The starting design was an antibody Fv, modelled with loops from both its heavy chain (HC) and light chain (LC) resting on a TfoX N-terminal domain-containing protein from Paracoccus. Every structure and outcome here comes from prediction, not measurement.

Target: MVRDPGLEQAIRDDLGDVPALSEKPMFGGLCFLSHGNMICAARQGGAMYRVGKPRYHDALALPGAAPMIHGGREKPGYVWLPDPQLSDDATRARLTGWALECVAALPPKE

Starting design: VH: QVQLVQSGAEVKKPGSSVKVSCKASGGISSNSEIHWVRQAPGQGLEWMGEIASSIDFKDYNQRFKGRVTITADESTSTAYMELSSLRSEDTAVYYCAREIYSWDGNMEVIWGQGTLVTVSS VL: DIVMTQTPLSLSVTPGQPASISCRSSQSRLHRLLVTITHWYLQKPGQSPQLLIYETSNRQSGVPDRFSGSGSGTDFTLKISRVEAEDVGVYYCMQRTFFHRTFGQGTKLEIK

Structure prediction before any mutation:
């Protein structure tokens, strides 16, 4: 099992007042959504944040932040933050804020 | 309980497109992922891409470089894979597969029966 | 791309004897920051693939307990404690991060 309940709880705490918050077990971890749009996902080893293309390079400049790589290329707008850096409340808050900006611009999926 | 039933075999000319359907008899669950995987004759499995329509998410294997489009229609519980600009090396059996995770982290994968697509001039 | 290398590519086993299949992933420096998940599939002759082992060591429901999986990091192993005639087919490891999936090239198991 690659779920990380401690990290999941930390992310729940980060997202306390987000409207229409929901959770889904997907991608081998736990996804967090607002109005049905994915904000981030957590599993053992770190979390992925959907910061979107406008904030992508700002997010990659954070200490420890890395691109999501698959098929030999980045997936723009998605940033990985590994466990050591997830203990930094300021970094998590920054990524959370940018991810919320991203999903707020999307139509609700309900 | 869920079954994935795919559309029938197709014969196509090079340069054309094919669209394979995959119907989930029990509906597409909000926490499931639909994957497309192909297998050329005598070859191994090759992942093509995925859709998780409940969260508006898609991803593709870059080896197909924009030739593949994956969609889903929730009202008919059907996923689709379209491959354009067909070449003879695209001759393969095309599978859909459904991954689903439970809240406790258990996993199921269900595969469709496969659709043979033959590309010949 | 992640490359999954299976060893051996072909295996001929006397019924009742054990079998072991290894799977090693290549990973770039950036991919090493991501937790990967490894699954094992069996494709019997003329059939669709079926899941055997998920998340390294968990047997899918209905899979006999003679199948076991282990591994960590880049190295994973599928073991069959006593091979039976119904076990013939091609075995694939598959590795994923969040989105990307890569199959190994397959290991053909035959009864000799």

Numbering is sequential along each chain, and residues without an HC or LC label belong to the target.

At the centre, LC Phe98 and LC Phe99 covered a hydrophobic patch around Phe27, Met48 and Met68, while HC Ile55 met Met26, Phe27 and Met38. Basic residues surrounded this core. HC Asp59 paired with Lys75, HC Ser54 hydrogen-bonded to Lys24, and Arg43 lay among the LC loops near LC Arg96.

## Design 1

HC serine 54 to tyrosine, HC glycine 105 to arginine, LC valine 35 to lysine and LC asparagine 58 to aspartate were together predicted to impair binding severely. No reliable complex emerged, so the cause remained uncertain. The LC Val35 backbone had bonded to Arg43, which may have repelled a lysine there.

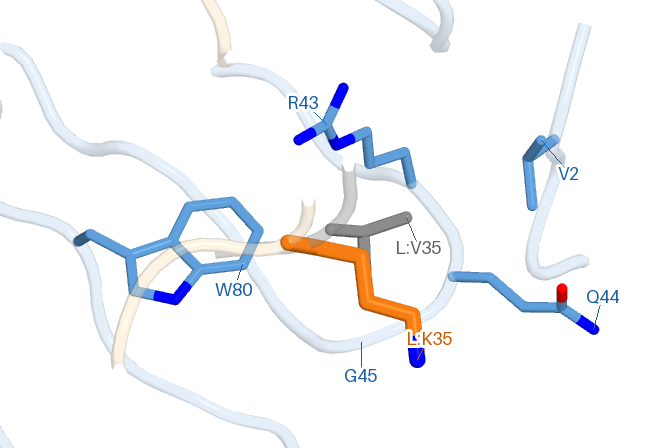
LC valine 35 to lysine near Arg43 and Trp80, with the old side chain gray, the new one orange and target residues blue. Only one of the repeated predictions is pictured each time, with dashes for its possible hydrogen bonds; the text goes by what most predictions agree on, which may be fewer bonds.

## Design 2

With HC glutamate 33 to phenylalanine, HC serine 54 to glutamine, HC glycine 105 to methionine and LC phenylalanine 98 to leucine, predicted affinity fell sharply. The Fv could not be placed with confidence. Plausible costs were the hydrogen bond from HC Glu33 to the Phe27 backbone and the broad aromatic packing of LC Phe98.

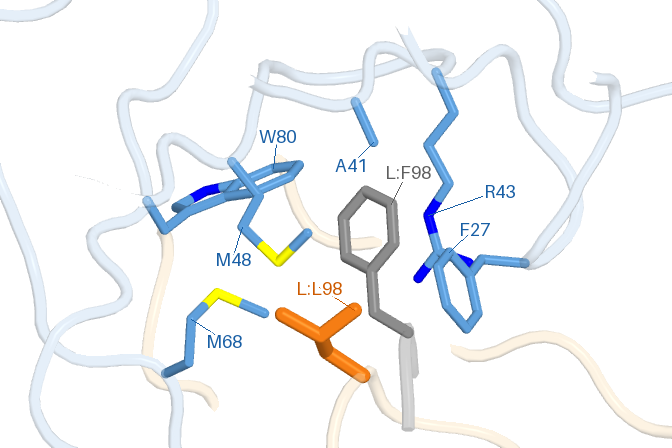
LC phenylalanine 98 to leucine, laid onto the earlier pose among Phe27, Met48 and Trp80.

## Design 3

HC glutamate 50 to isoleucine and LC histidine 100 to asparagine left predicted binding about the same. HC position 50 only grazed Phe27 either way. LC Asn100 gained a hydrogen bond to His70, but bonds to Lys24 and Gly71 disappeared elsewhere. The start remained the working design.

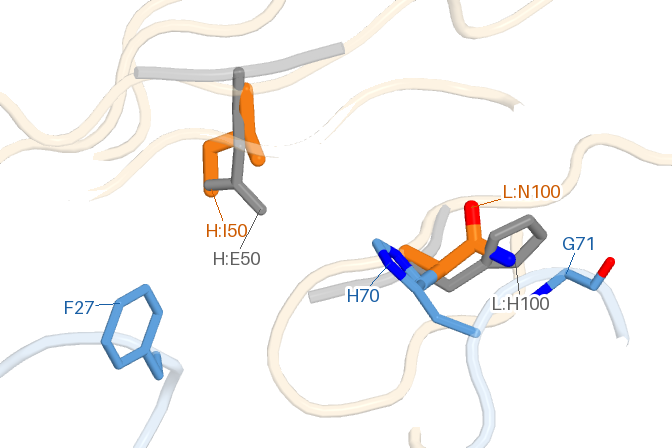
LC histidine 100 to asparagine and HC glutamate 50 to isoleucine, with Phe27, His70 and Gly71.

## Design 4

HC tryptophan 103 to tyrosine and LC histidine 100 to phenylalanine were predicted to improve binding, and both entered the working design. The tyrosine kept the backbone bond to Arg3 and contact with Pro25, trading other packing for a hydrogen bond to the Glu23 backbone. LC Phe100 lay against His70 and Gly71, as the histidine had. The new bond may have helped, but the pairing left the credit unresolved.

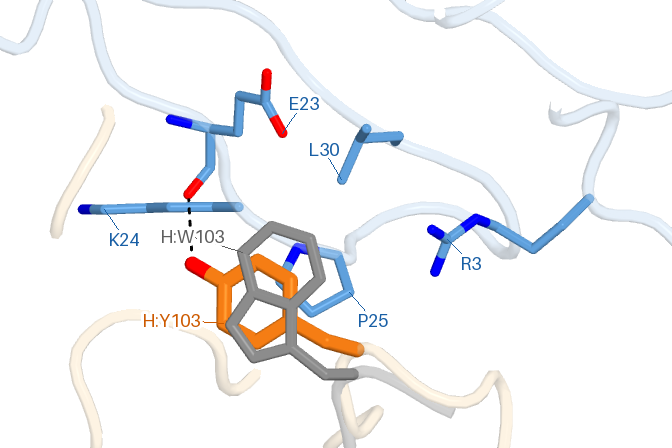
HC tryptophan 103 to tyrosine beside Arg3, Glu23 and Pro25.

## Design 5

After HC serine 54 to alanine and LC leucine 34 to isoleucine, predicted affinity held steady, and neither was kept. The serine had by now become marginal to the interface. The isoleucine reached Met68 as well as Trp80, without evident benefit.

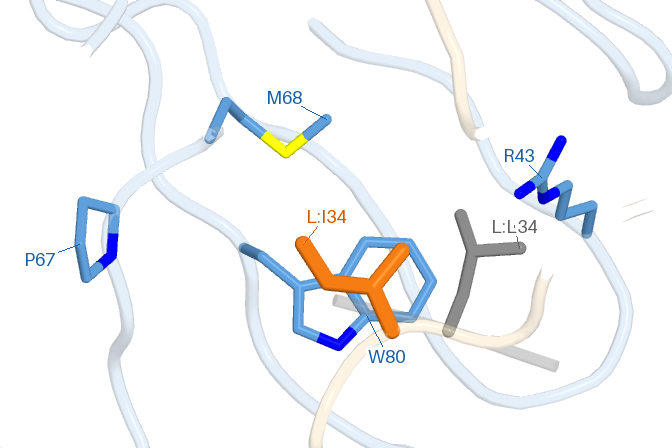
LC leucine 34 to isoleucine beside Met68 and Trp80.

## Design 6

Pairing LC arginine 32 to glutamate with LC leucine 34 to isoleucine made little difference to predicted binding, so the working design stood. The isoleucine again added Met68. LC position 32 made no lasting contact, which probably explained why its charge could be reversed.

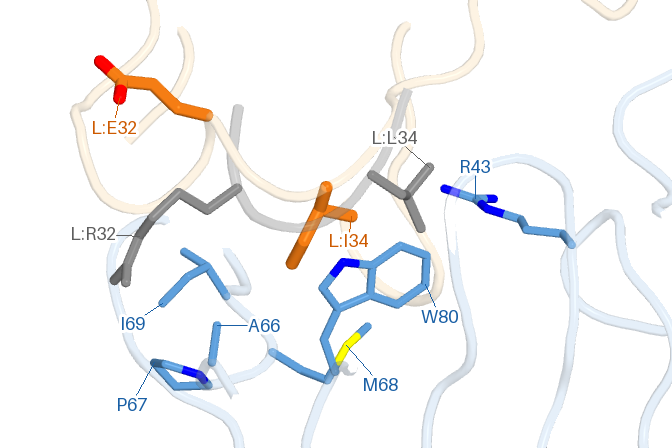
LC leucine 34 to isoleucine and LC arginine 32 to glutamate, with Met68, Ile69 and Trp80.

## Design 7

This design combined HC asparagine 31 to aspartate, LC leucine 33 to glycine, LC leucine 34 to isoleucine and LC phenylalanine 100 to histidine. It was predicted to bind about equally well and was set aside. HC Asp31 still touched Pro25, while LC Gly33 lost the backbone bond to Trp80. LC His100 stayed against His70, suggesting that phenylalanine was not essential there.

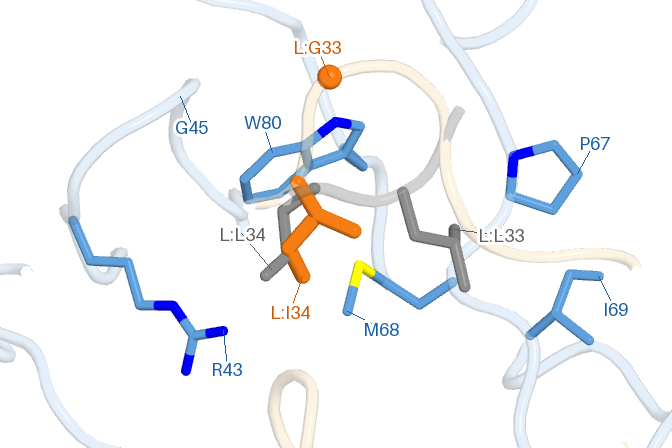
LC leucine 34 to isoleucine and LC leucine 33 to glycine near Gly45 and Trp80.

## Design 8

HC tyrosine 103 to histidine and LC valine 35 to serine left predicted affinity essentially unchanged and were not retained. The histidine lost the Glu23 bond and Pro25 packing, whereas the small, polar serine added hydrogen bonds to Arg43 and the Gln44 backbone. Loss and gain may have cancelled.

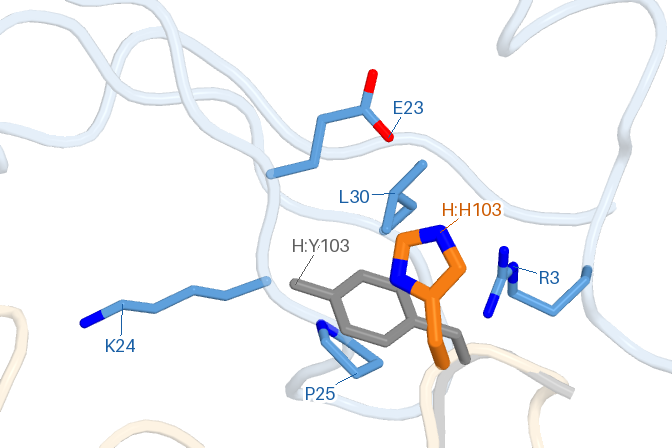
HC tyrosine 103 to histidine near Arg3, Glu23 and Pro25.

## Design 9

HC serine 53 to proline, HC serine 54 to alanine, HC phenylalanine 57 to isoleucine and LC leucine 34 to isoleucine were predicted to boost binding, and all were carried forward. HC Ile57 leaned on Met38, whereas the ring had met Phe27 and Lys75. HC Pro53 brushed Lys109 and may have stiffened its loop. The other two mutations had been neutral in design 5, pointing tentatively to HC position 53 or 57.

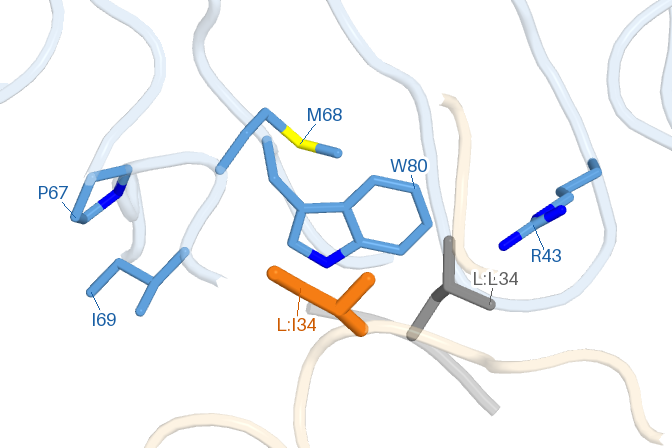
LC leucine 34 to isoleucine with Pro67, Met68 and Trp80.

## Design 10

HC glutamate 33 to tryptophan, HC aspartate 104 to leucine, LC valine 35 to tryptophan and LC threonine 97 to glutamine were predicted to diminish binding. HC Trp33 lay against Met26, forfeiting the glutamate's bond and packing with Phe27, and HC Ile55 also lost Phe27. This looser hold on the core may have outweighed new salt bridges from HC Asp56 to Arg50 and Lys109.

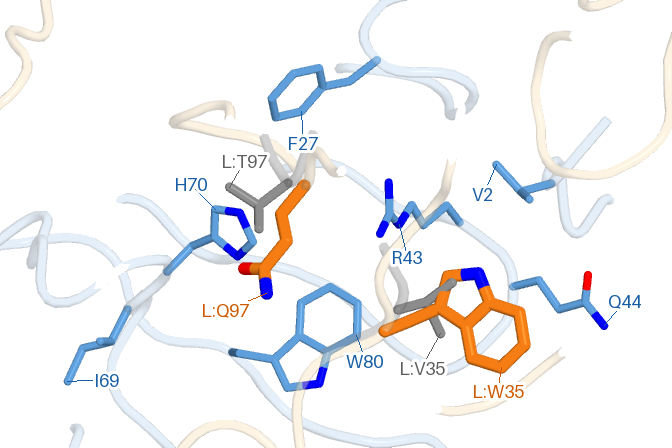
LC valine 35 to tryptophan and LC threonine 97 to glutamine around Arg43 and His70.

## Design 11

With LC isoleucine 34 to leucine and LC phenylalanine 100 to proline, the Fv was predicted to bind far worse. It had no dependable placement. Leucine had served in earlier designs, making proline the likelier cause. It removed the aromatic ring against His70 and could have distorted the loop carrying LC Phe98 and LC Phe99.

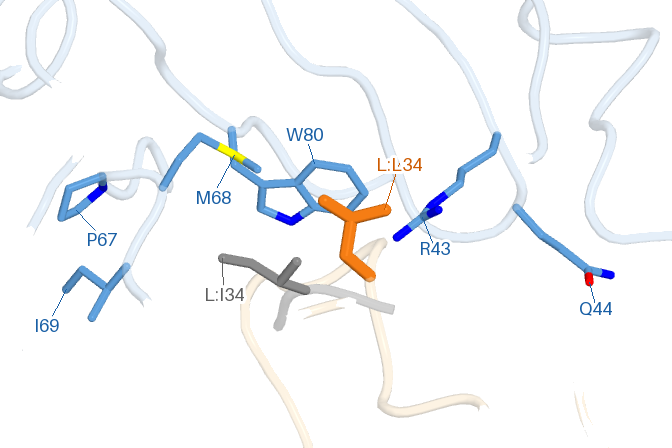
LC isoleucine 34 to leucine, superimposed on the earlier pose beside Met68 and Trp80.

## Design 12

On mutating HC isoleucine 28 to threonine and HC isoleucine 55 to valine, predicted affinity rose, giving a new working design. HC position 28 had no persistent contact, and the valine still met Met26, Phe27 and Met38. Its smaller size perhaps let the loop settle: HC Pro53 and HC Asp56 now bonded to Lys109 and HC Ala54 touched Lys24, although some packing was lost elsewhere.

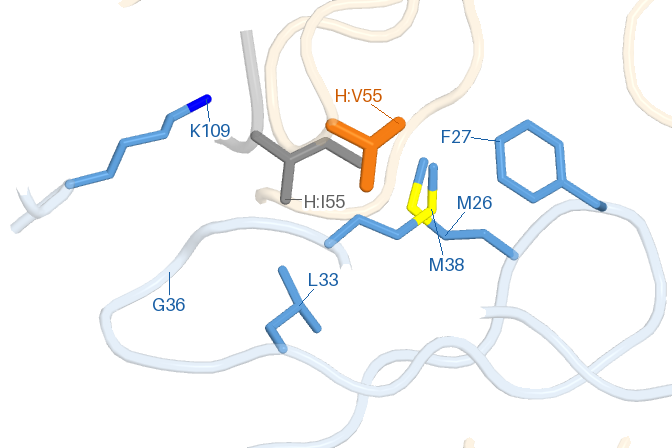
HC isoleucine 55 to valine among Met26, Phe27 and Met38.

## Design 13

HC tyrosine 103 to asparagine, LC leucine 33 to isoleucine, LC isoleucine 34 to serine and LC phenylalanine 99 to isoleucine were predicted to impair binding. The short asparagine kept only the backbone bond to Arg3, the serine lost Met68, and LC Ile99 no longer reached Met48, Met68 or Tyr78. Thinner hydrophobic coverage was a plausible shared cause.

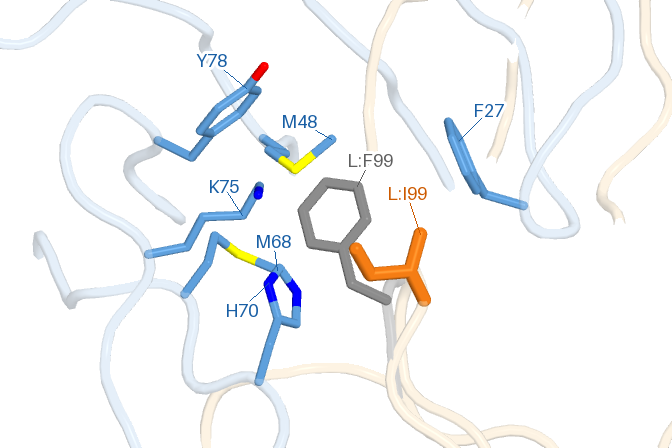
LC phenylalanine 99 to isoleucine with Phe27, Met48, Met68 and Tyr78.

## Design 14

With HC serine 32 to threonine and LC phenylalanine 99 to tyrosine, predicted affinity fell. HC position 32 merely skimmed Met26 in both forms. The tyrosine left the hydrophobic patch and rested against His70 and Lys75, possibly because burying its hydroxyl was costly.

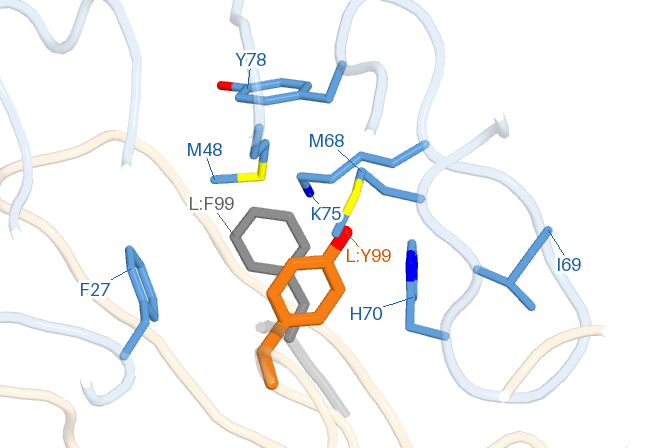
LC phenylalanine 99 to tyrosine with Phe27, Met48, His70 and Lys75.

## Design 15

A design carrying HC asparagine 31 to leucine and LC phenylalanine 98 to tyrosine was predicted to bind worse. Leucine could not replace the amide's hydrogen bond to the Pro25 backbone and also lost Met26. The tyrosine kept most of the ring's contacts but lost Ala41. Either mutation could have been responsible.

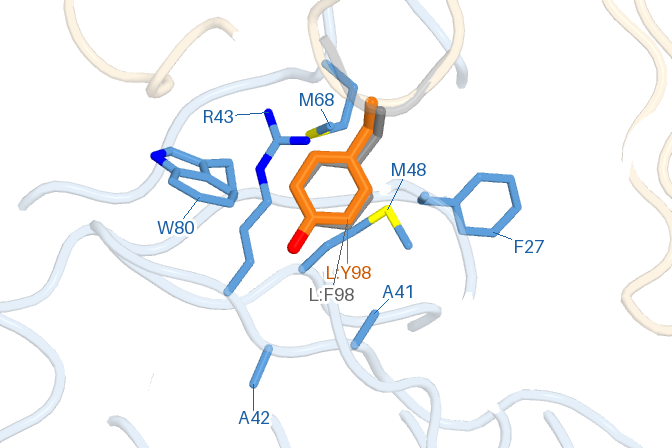
LC phenylalanine 98 to tyrosine among Phe27, Ala41, Met48 and Trp80.

## Design 16

HC valine 55 to glutamate and LC phenylalanine 99 to tryptophan were predicted to diminish binding greatly. Both kept their packing partners, and the glutamate even formed a salt bridge with Lys24, so their contacts did not explain the drop. Charge against a hydrophobic surface, crowding by the larger ring, or the hydrogen bonds lost by HC Ser30 and HC Asn31 may have contributed.

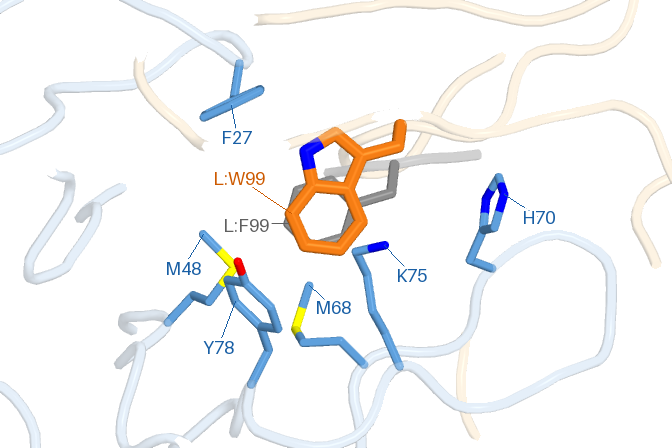
LC phenylalanine 99 to tryptophan among Phe27, Met48, Met68 and Tyr78.

## Design 17

HC lysine 58 to isoleucine, LC valine 35 to proline, LC threonine 36 to proline and LC arginine 96 to glutamate were predicted to improve binding, and all were kept. LC Arg96 had held a positive charge near Arg43, whereas the glutamate formed a salt bridge with it. LC Pro35 preserved the backbone bond to Arg43 and touched Gly45, while the HC Ile58 backbone bonded to Lys75. Turning repulsion into attraction was a natural explanation, though never tested alone.

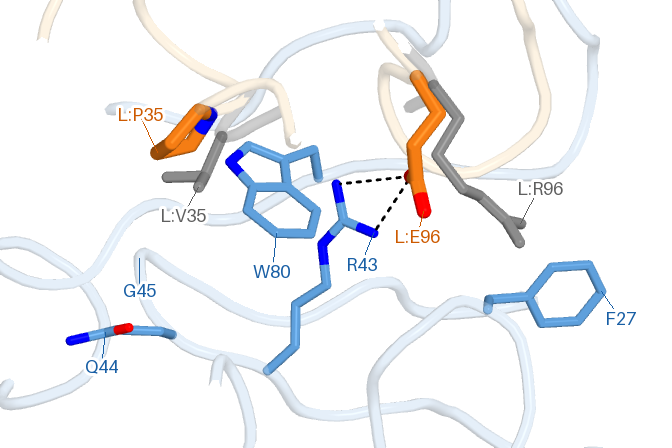
LC valine 35 to proline and LC arginine 96 to glutamate around Arg43 and Gly45.

## What the predictions favored

Design 17 was the best overall and was predicted to bind far better than the start, with a confidently modelled interface. It accumulated the mutations of designs 4, 9, 12 and 17.

Final design: VH: QVQLVQSGAEVKKPGSSVKVSCKASGGTSSNSEIHWVRQAPGQGLEWMGEIAPAVDIIDYNQRFKGRVTITADESTSTAYMELSSLRSEDTAVYYCAREIYSYDGNMEVIWGQGTLVTVSS VL: DIVMTQTPLSLSVTPGQPASISCRSSQSRLHRLIPPITHWYLQKPGQSPQLLIYETSNRQSGVPDRFSGSGSGTDFTLKISRVEAEDVGVYYCMQETFFFRTFGQGTKLEIK

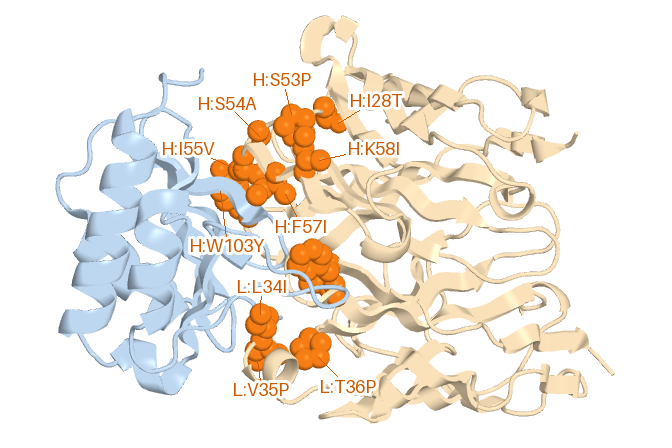
The final complex, with the target pale blue, the binder pale orange and side chains that differ from the start as orange spheres.

The predictions favored close nonpolar coverage of Phe27 and the surrounding methionines: phenylalanines at LC 98 and LC 99, and compact aliphatic residues at HC 55 and HC 57. Around that core they favored acids facing the basic rim, with LC Glu96 at Arg43, HC Asp56 at Arg50 and Lys109, and HC Asp59 at Lys75. HC Glu33 and HC Tyr103 supplied hydrogen bonds to the target backbone.

Designs were predicted to fare worse when they resized or hydroxylated the central phenylalanines, put a bulky aromatic at HC 33, or carried glutamate at HC 55, lysine at LC 35 or proline at LC 100. Because mutations always came in groups, each of these cautions remained an inference.